# A nanobody against a Knr4/Smi1-like domain

A tryptophan, on a strand of the target, is the landmark of this binding site. With two tyrosines and a phenylalanine it forms an aromatic patch, bordered by a helix and loops. The target is a Knr4/Smi1-like domain-containing protein from Bacillota, and the binder is a nanobody. Every structure and binding outcome here is a computer prediction, not a measurement.

Target: MVIDMNNISWKRVKPLQNSIEEFEKEQGLTIPNVLKELIQLHNGGRPSPNIFSTLSGKEVEMKALLSYNKQDIENIYKVIGYFKEQFNGKLLPFATEPSGDYFCLNLNNLSIVYWEHETNEISEVAKYGDSAYASFGLRNDES

Starting nanobody: DVQLQASGGGSVQAGGSLRLSCVASQNISLLPGVGWYRQVPGSQRERVALIIAGLPMYAGSVEGRFTISRDNAKNSIYLQMNNLKPEDSAVYYCRALSGGDYWGQGTQVTVSS

Modelled complex:
């Protein structure tokens, strides 16, 4: 199903079969509201357009949202353990990148950040409240 | 520092199977990336299969034939290689990312037609 709410078409969406609340309970985490709507509507979806710019002007490609369904191949349950341990639960991965990097939310300030696996470096992609924030399909609270 | 010891290479006829093993000197469960590369003489090392933040990723040329796995209790990374082709002949290196970039010594895989 394709839905264009913020000039993004989401393809290959995998409707939720496990609740977000189940994930939150199991992992001891709270999913921010800015992300919950995206998961509910477009779980596991692939965006078009899929090229985004970081604040430094670097272009990055998003492959797919991590699925909250335990049976899906690219699911958050496989990934969350690494990020909880490495970043003390402060970074929430939400989408994959084709080479193995990840898009994450910084849970302290809701910024979108990019984790680069080769260097283990974090770079900021978009700040909460910026006009480009909604281009990732996240709620920007400007309505 | 992470020390990596690779083994399991050898000679096999096309269509055969081999299982590579790599034992790490440190806990690998919290590393950003672990896996396998391969190299033919005169070429750059190429990515074969990696586990990155818990998800396996494969080169297109090996997808469906190779399976990467790890055993955190044994600090070991495995590559199950099925339906081997002569084009898979190479030295296979295991790799770990751990604040630096660490490589095993390599293990030769030779596939004869």
């Amino acid at each position: 199903m394709v839905i264009d709410m913020n000039n993004i078409s989401w393809k290959r969406v995998k409707p939720l079969q496990n609740s977000i609340e189940e994930f939150e309970k199991e992992q001891g985490l709270t999913i921010p509201n800015v992300l919950k709507e995206l998961i509910q509507l477009h779980n596991g979806g692939r965006p078009s357009p899929n090229i985004f710019s970081t604040l430094s002007g670097k272009e990055v490609e998003m492959k797919a949202l991590l699925s909250y369904n335990k049976q899906d191949i690219e699911n958050i349950y496989k990934v969350i353990g690494y990020f909880k341990e490495q970043f003390n639960g402060k970074l929430l991965p939400f989408a994959t990148e084709p080479s193995g990097d990840y898009f994450c939310l910084n849970l302290n300030n809701l910024s979108i950040v990019y984790w680069e696996h080769e260097t283990n470096e974090i770079s900021e992609v978009a700040k909460y409240g910026d006009s480009a924030y909604a281009s990732f399909g996240l709620r920007n609270d400007e309505s | 520092d992470v020390q990596l010891q690779a083994s399991g290479g050898g000679s096999v006829q096309a269509g055969g199977s081999l299982r590579l093993s790599c034992v790490a000197s440190q806990n690998i469960s919290l590393l950003p990336g672990v896996g396998w590369y391969r190299q033919v003489p005169g070429s750059q090392r190429e990515r074969v299969a990696l586990i990155i933040a818990g998800l396996p990723m494969y080169a297109g040329s090996v997808e469906g034939r190779f399976t990467i796995s790890r055993d955190n209790a044994k600090n070991s990374i495995y590559l199950q290689m099925n339906n081997l082709k002569p084009e898979d002949s190479a030295v296979y290196y295991c790799r770990a990312l751990s604040g630096g970039d660490y490589w095993g010594q390599g293990t030769q895989v030779t596939v004869s037609s």

Residues are numbered sequentially along each chain, not by an antibody scheme. Every change is made in the nanobody, and each variant is compared with the parent, the best design so far.

## CDR1 and CDR2 along the target's helix

Does Leu55Ile, in CDR2, improve predicted binding, or is it a liability? It's a liability. Both side chains rest against the target's Glu74, Lys78 and Val79, so the contacts don't explain the loss. Isoleucine branches closer to the backbone and may fit less comfortably.

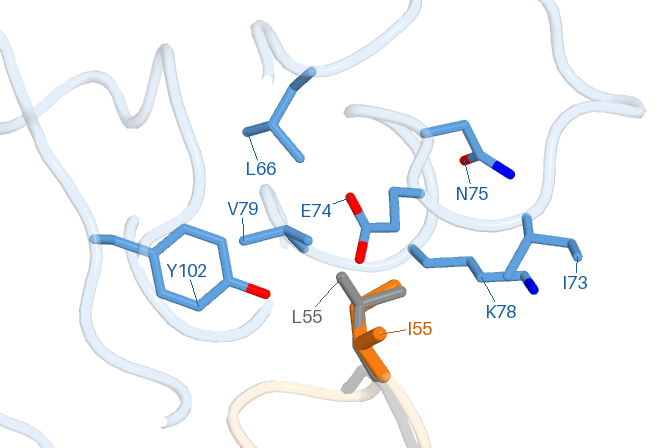
Leu55Ile near the target's Glu74, Lys78 and Val79, with the old side chain gray, the new one orange and target residues blue. Each close-up shows one of several predicted models, with close polar atoms joined by dashes; only those that persist from model to model count as bonds in the text.

How is modelled binding affected by Gly54Thr, next door? Very negatively. The glycine only grazes the target's Lys78, yet with threonine no reliable complex emerges. The loop may need a backbone shape that glycine adopts most easily.

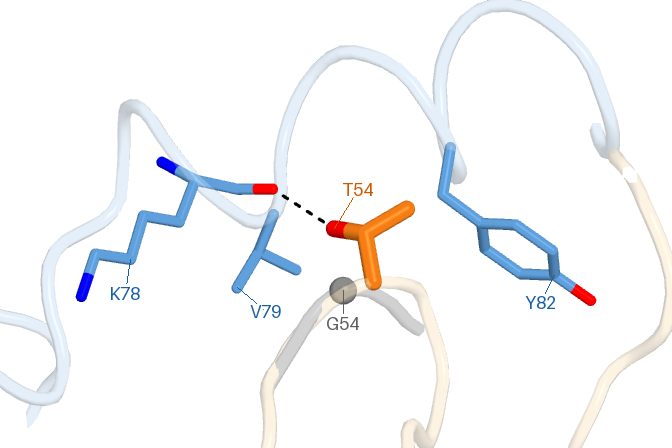
Gly54Thr with the target's Lys78, Val79 and Tyr82.

Would you expect Leu30Asn, in CDR1, to loosen the nanobody's hold? No, the predicted hold is about the same. Leucine lies against the target's Glu85, whereas asparagine just brushes its Tyr82 and Gln86. The leucine's contact seems to matter little, and the parent stays.

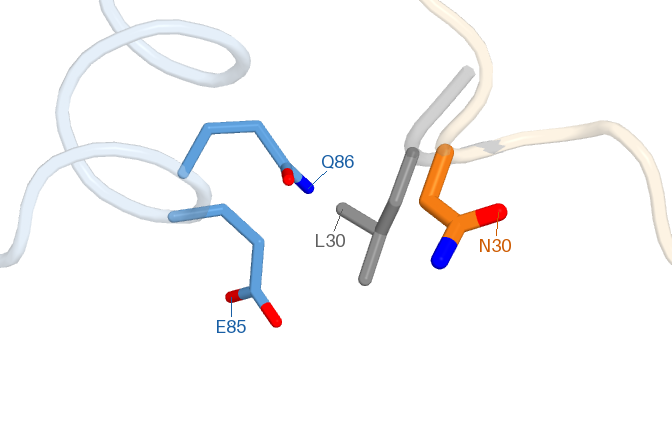
Leu30Asn beside the target's Glu85 and Gln86.

Is Leu55Thr a help or a liability? A severe liability, the prediction says. Where leucine meets the target's Glu74, Lys78 and Val79, threonine leaves the nanobody without a convincing placement. A short, polar side chain probably cannot cover the valine and the carbon stretches of its charged neighbours.

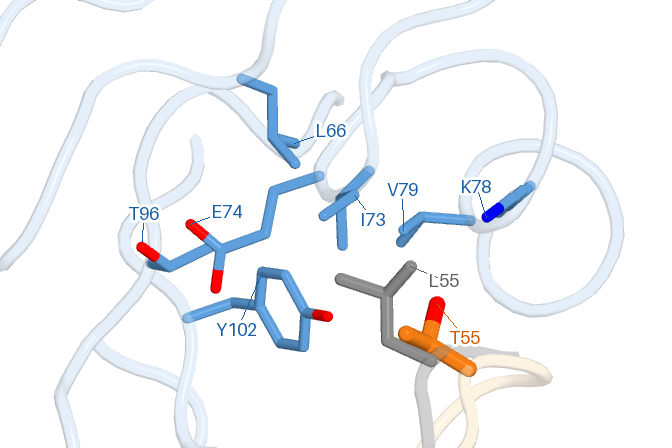
Leu55Thr with target residues including Glu74, Lys78 and Val79.

## Around the target's Trp115 and His117

What does Pro32Asp, in CDR1, do to computed binding? It weakens it drastically. Proline sits against the target's Tyr82 and Trp115, and the aspartate variant has no dependable pose. Proline's ring suits aromatic faces and stiffens a loop, while a carboxylate here would probably give up water for little return.

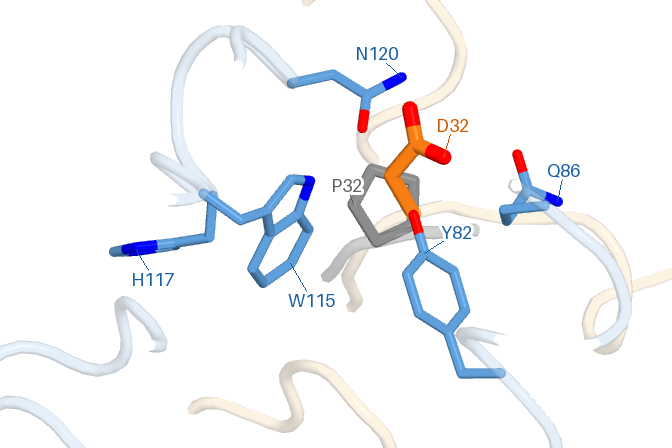
Pro32Asp, laid onto the parent's pose, near the target's Tyr82, Trp115 and His117.

Should Ile52Leu, in CDR2, loosen the hold? Yes, the predicted hold loosens greatly. Isoleucine touches the target's Gly100, Trp115 and His117, and its backbone hydrogen-bonds to the target's Tyr102. With leucine, the complex cannot be modelled with confidence. The two have the same atoms, so shape is the likely issue.

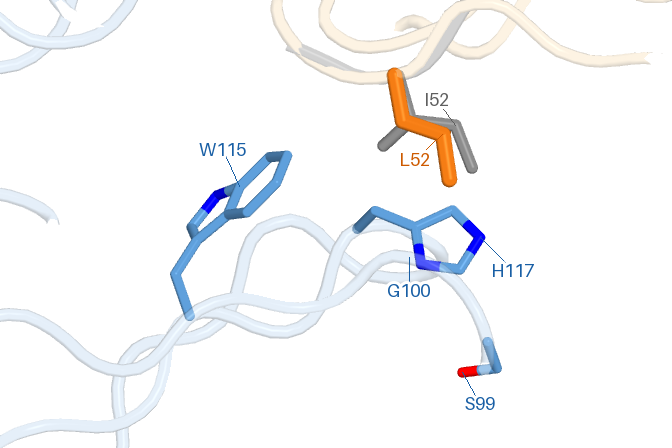
Ile52Leu among the target's Ser99, Gly100, Trp115 and His117.

Does Leu97Ile, in CDR3, help or hurt? It improves predicted binding. Leucine leans on the target's His117, and isoleucine reaches its Glu118 as well. The nanobody's Pro32 also picks up the target's His117 and Asn120, which suggests a closer seating against this loop. This variant becomes the parent.

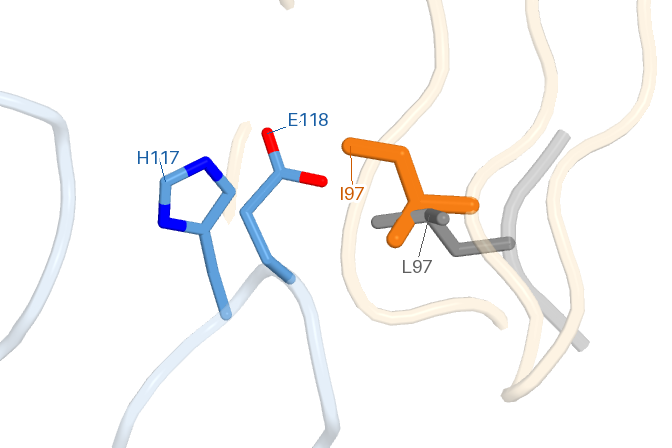
Leu97Ile beside the target's His117 and Glu118.

## The flanks of the aromatic patch

How does modelled binding respond to Leu31Gln, in CDR1? It falls sharply. Either residue only skims the target's Tyr82. Elsewhere, the nanobody's Pro32 loses the target's His117, while its Leu55 gains the target's Tyr102. These shifts hardly account for the drop, so leucine may be supporting its own loop.

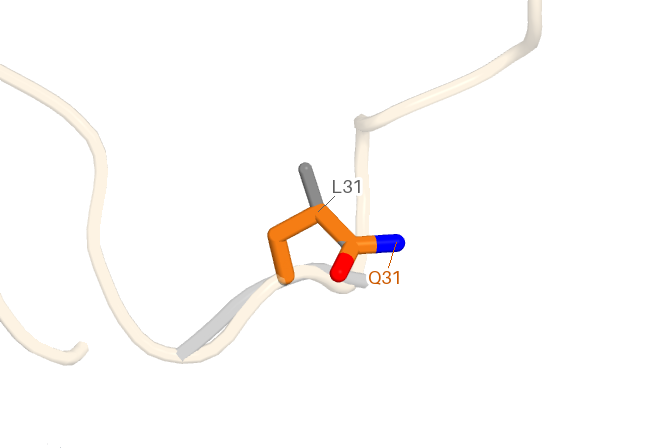
Leu31Gln, with no target residue close enough to be drawn.

Would Leu55Ile loosen the hold now that the parent carries Ile97? Yes, and by a large predicted margin. This parent's leucine meets the target's Glu74 and Lys78, and isoleucine adds Val79. However, the nanobody's Ala53 loses the target's Phe83, so the earlier branch may nudge CDR2 out of place.

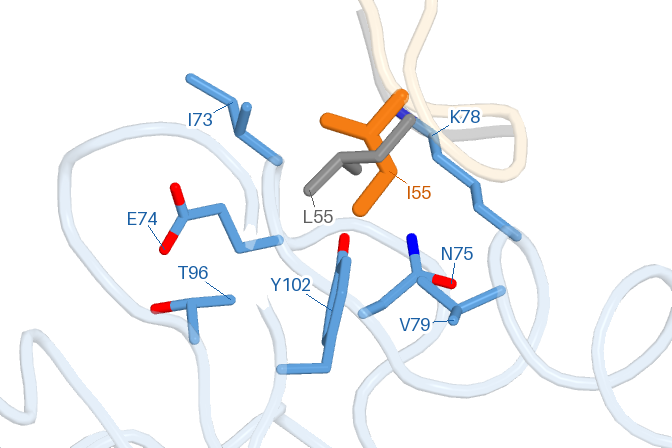
Leu55Ile with target residues including Glu74, Lys78, Val79 and Tyr102.

Is Ile52Thr an improvement or a liability? It's a predicted improvement. Threonine gives up isoleucine's contact with the target's Trp115, keeps Gly100 and His117, and adds a hydrogen bond to the backbone of Gly100. The backbone bond from position 52 to the target's Tyr102, missing in this parent, returns.

The nanobody's Leu50 now meets the target's His117 as Pro32 and Ile97 leave it, and Leu55 gains the target's Val79 and Tyr102. Unlike leucine, threonine keeps isoleucine's early branch, and its hydroxyl plausibly suits the exposed backbone nearby. The new parent carries Thr52 and Ile97.

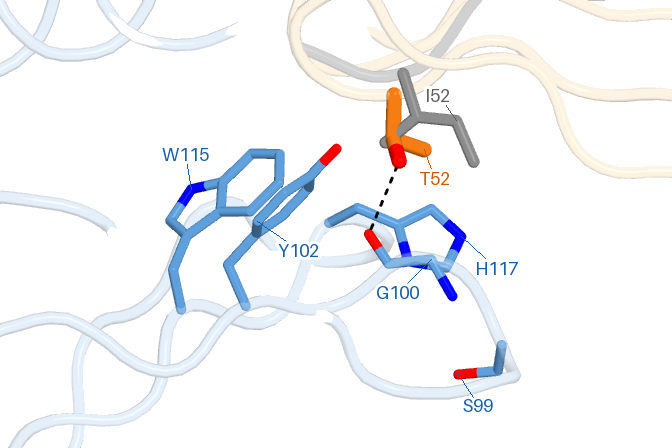
Ile52Thr with the target's Gly100, Tyr102, Trp115 and His117.

## The loops near the target's Tyr82

How is predicted binding affected by Ala53Ile, in CDR2? Very badly. Alanine nestles among the target's Tyr82, Phe83, Tyr102 and Trp115. Isoleucine keeps these and adds Val79, but in CDR1, Leu30 loses the target's Glu85 and Pro32 loses its Asn120. The extra bulk may prop the partners apart.

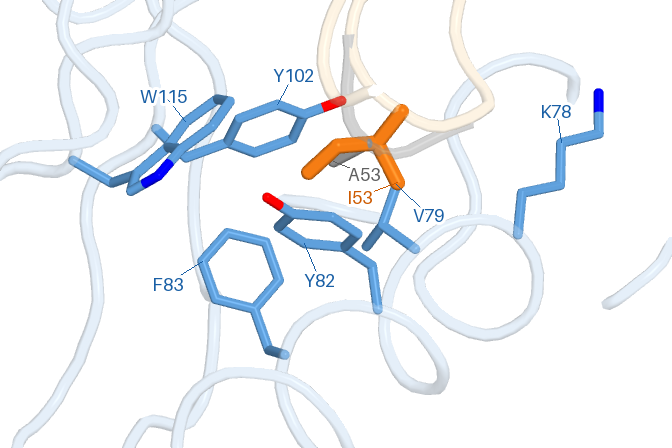
Ala53Ile among the target's Val79, Tyr82, Phe83, Tyr102 and Trp115.

Would you expect Ala53Val to loosen the hold? Yes, it is far looser in the model. Valine also adds the target's Val79 to alanine's aromatic contacts, and the same CDR1 contacts disappear. The pocket seems to have room for little more than a methyl group.

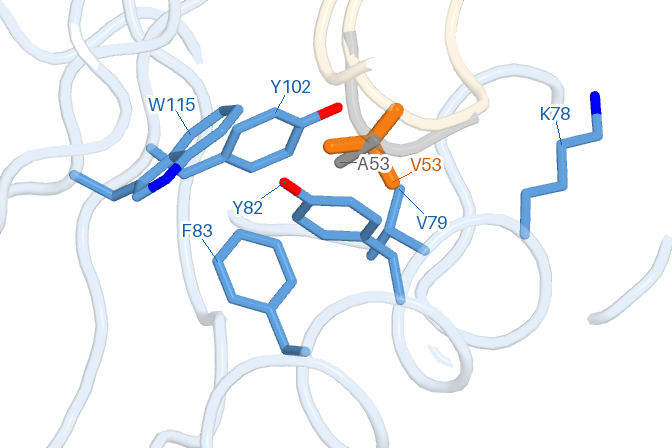
Ala53Val with the target's Val79, Tyr82, Phe83, Tyr102 and Trp115.

Does Gly54Leu strengthen computed binding or weaken it? It weakens it. Leucine trades glycine's faint touch on the target's Lys78 for a contact with its Tyr82, while the nanobody's Leu55 loses the target's Tyr102. As with threonine, adding a side chain may distort the loop.

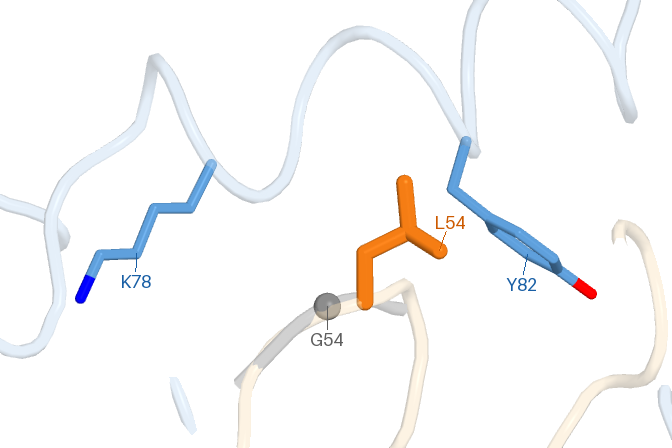
Gly54Leu near the target's Lys78 and Tyr82.

What is the effect of Leu55Ala on predicted binding? Strongly negative. Leucine now spans the target's Glu74, Lys78, Val79 and Tyr102, and with alanine no trustworthy pose is found. Together with isoleucine and threonine, this suggests that both leucine's reach and its shape matter.

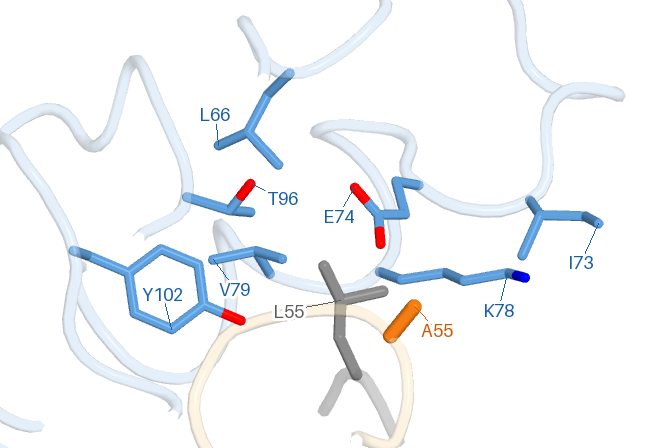
Leu55Ala, laid onto the parent's pose, near the target's Glu74, Lys78, Val79 and Tyr102.

Might Leu31His loosen the hold? Yes, the modelled hold is much weaker. Histidine presses on the target's Tyr82, which leucine scarcely reaches, so the contacts offer no explanation. As with glutamine, a more polar residue may unsettle CDR1.

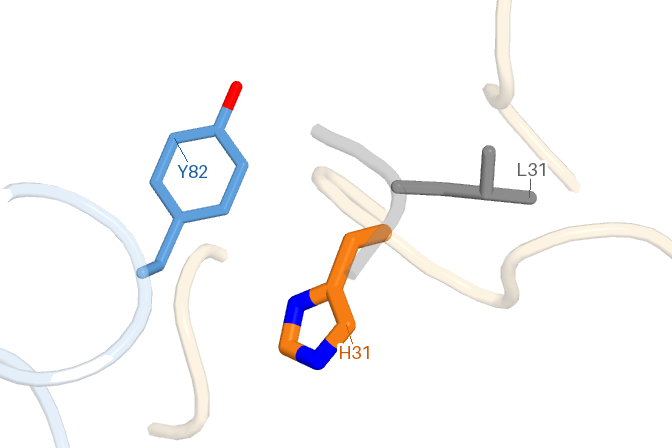
Leu31His beside the target's Tyr82.

## What the target asks of a binder

The best design carries Ile52Thr and Leu97Ile. It is predicted to bind far better than the starting nanobody, with a confidently modelled interface.

Final nanobody: DVQLQASGGGSVQAGGSLRLSCVASQNISLLPGVGWYRQVPGSQRERVALITAGLPMYAGSVEGRFTISRDNAKNSIYLQMNNLKPEDSAVYYCRAISGGDYWGQGTQVTVSS

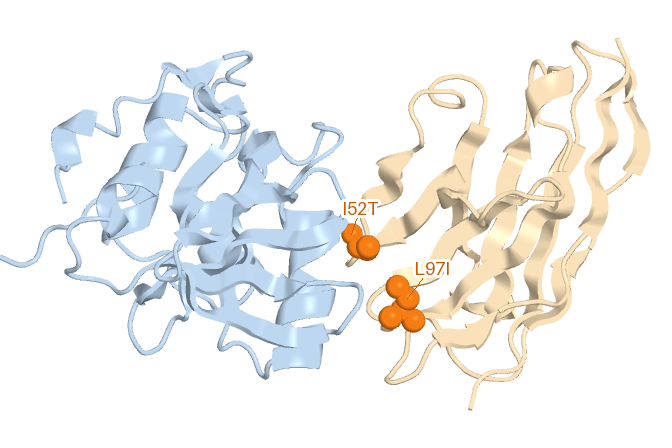
The final complex, with the target pale blue, the nanobody pale orange and the side chains that differ from the start as orange spheres.

The predictions favor a close fit by CDR2: a small alanine at 53 in the target's aromatic pocket, glycine at 54, and leucine at 55 against the helix. At 52 they favor threonine, short, branched and able to hydrogen-bond to the target's Gly100 backbone. In CDR1 they favor proline at 32, against the target's Tyr82 and Trp115, and leucine at 31, while position 30 tolerates asparagine.

In CDR3, isoleucine is preferred to leucine at 97, beside the target's Glu118. The nanobody's Arg47 and Arg95 form salt bridges with that glutamate in the final model, though neither was varied.

The predictions argue against extra bulk at 53 or 54, leucine at 52, short or early-branching residues at 55, polar residues at 31 and a negative charge at 32. Throughout, fit appears to matter more than added contact.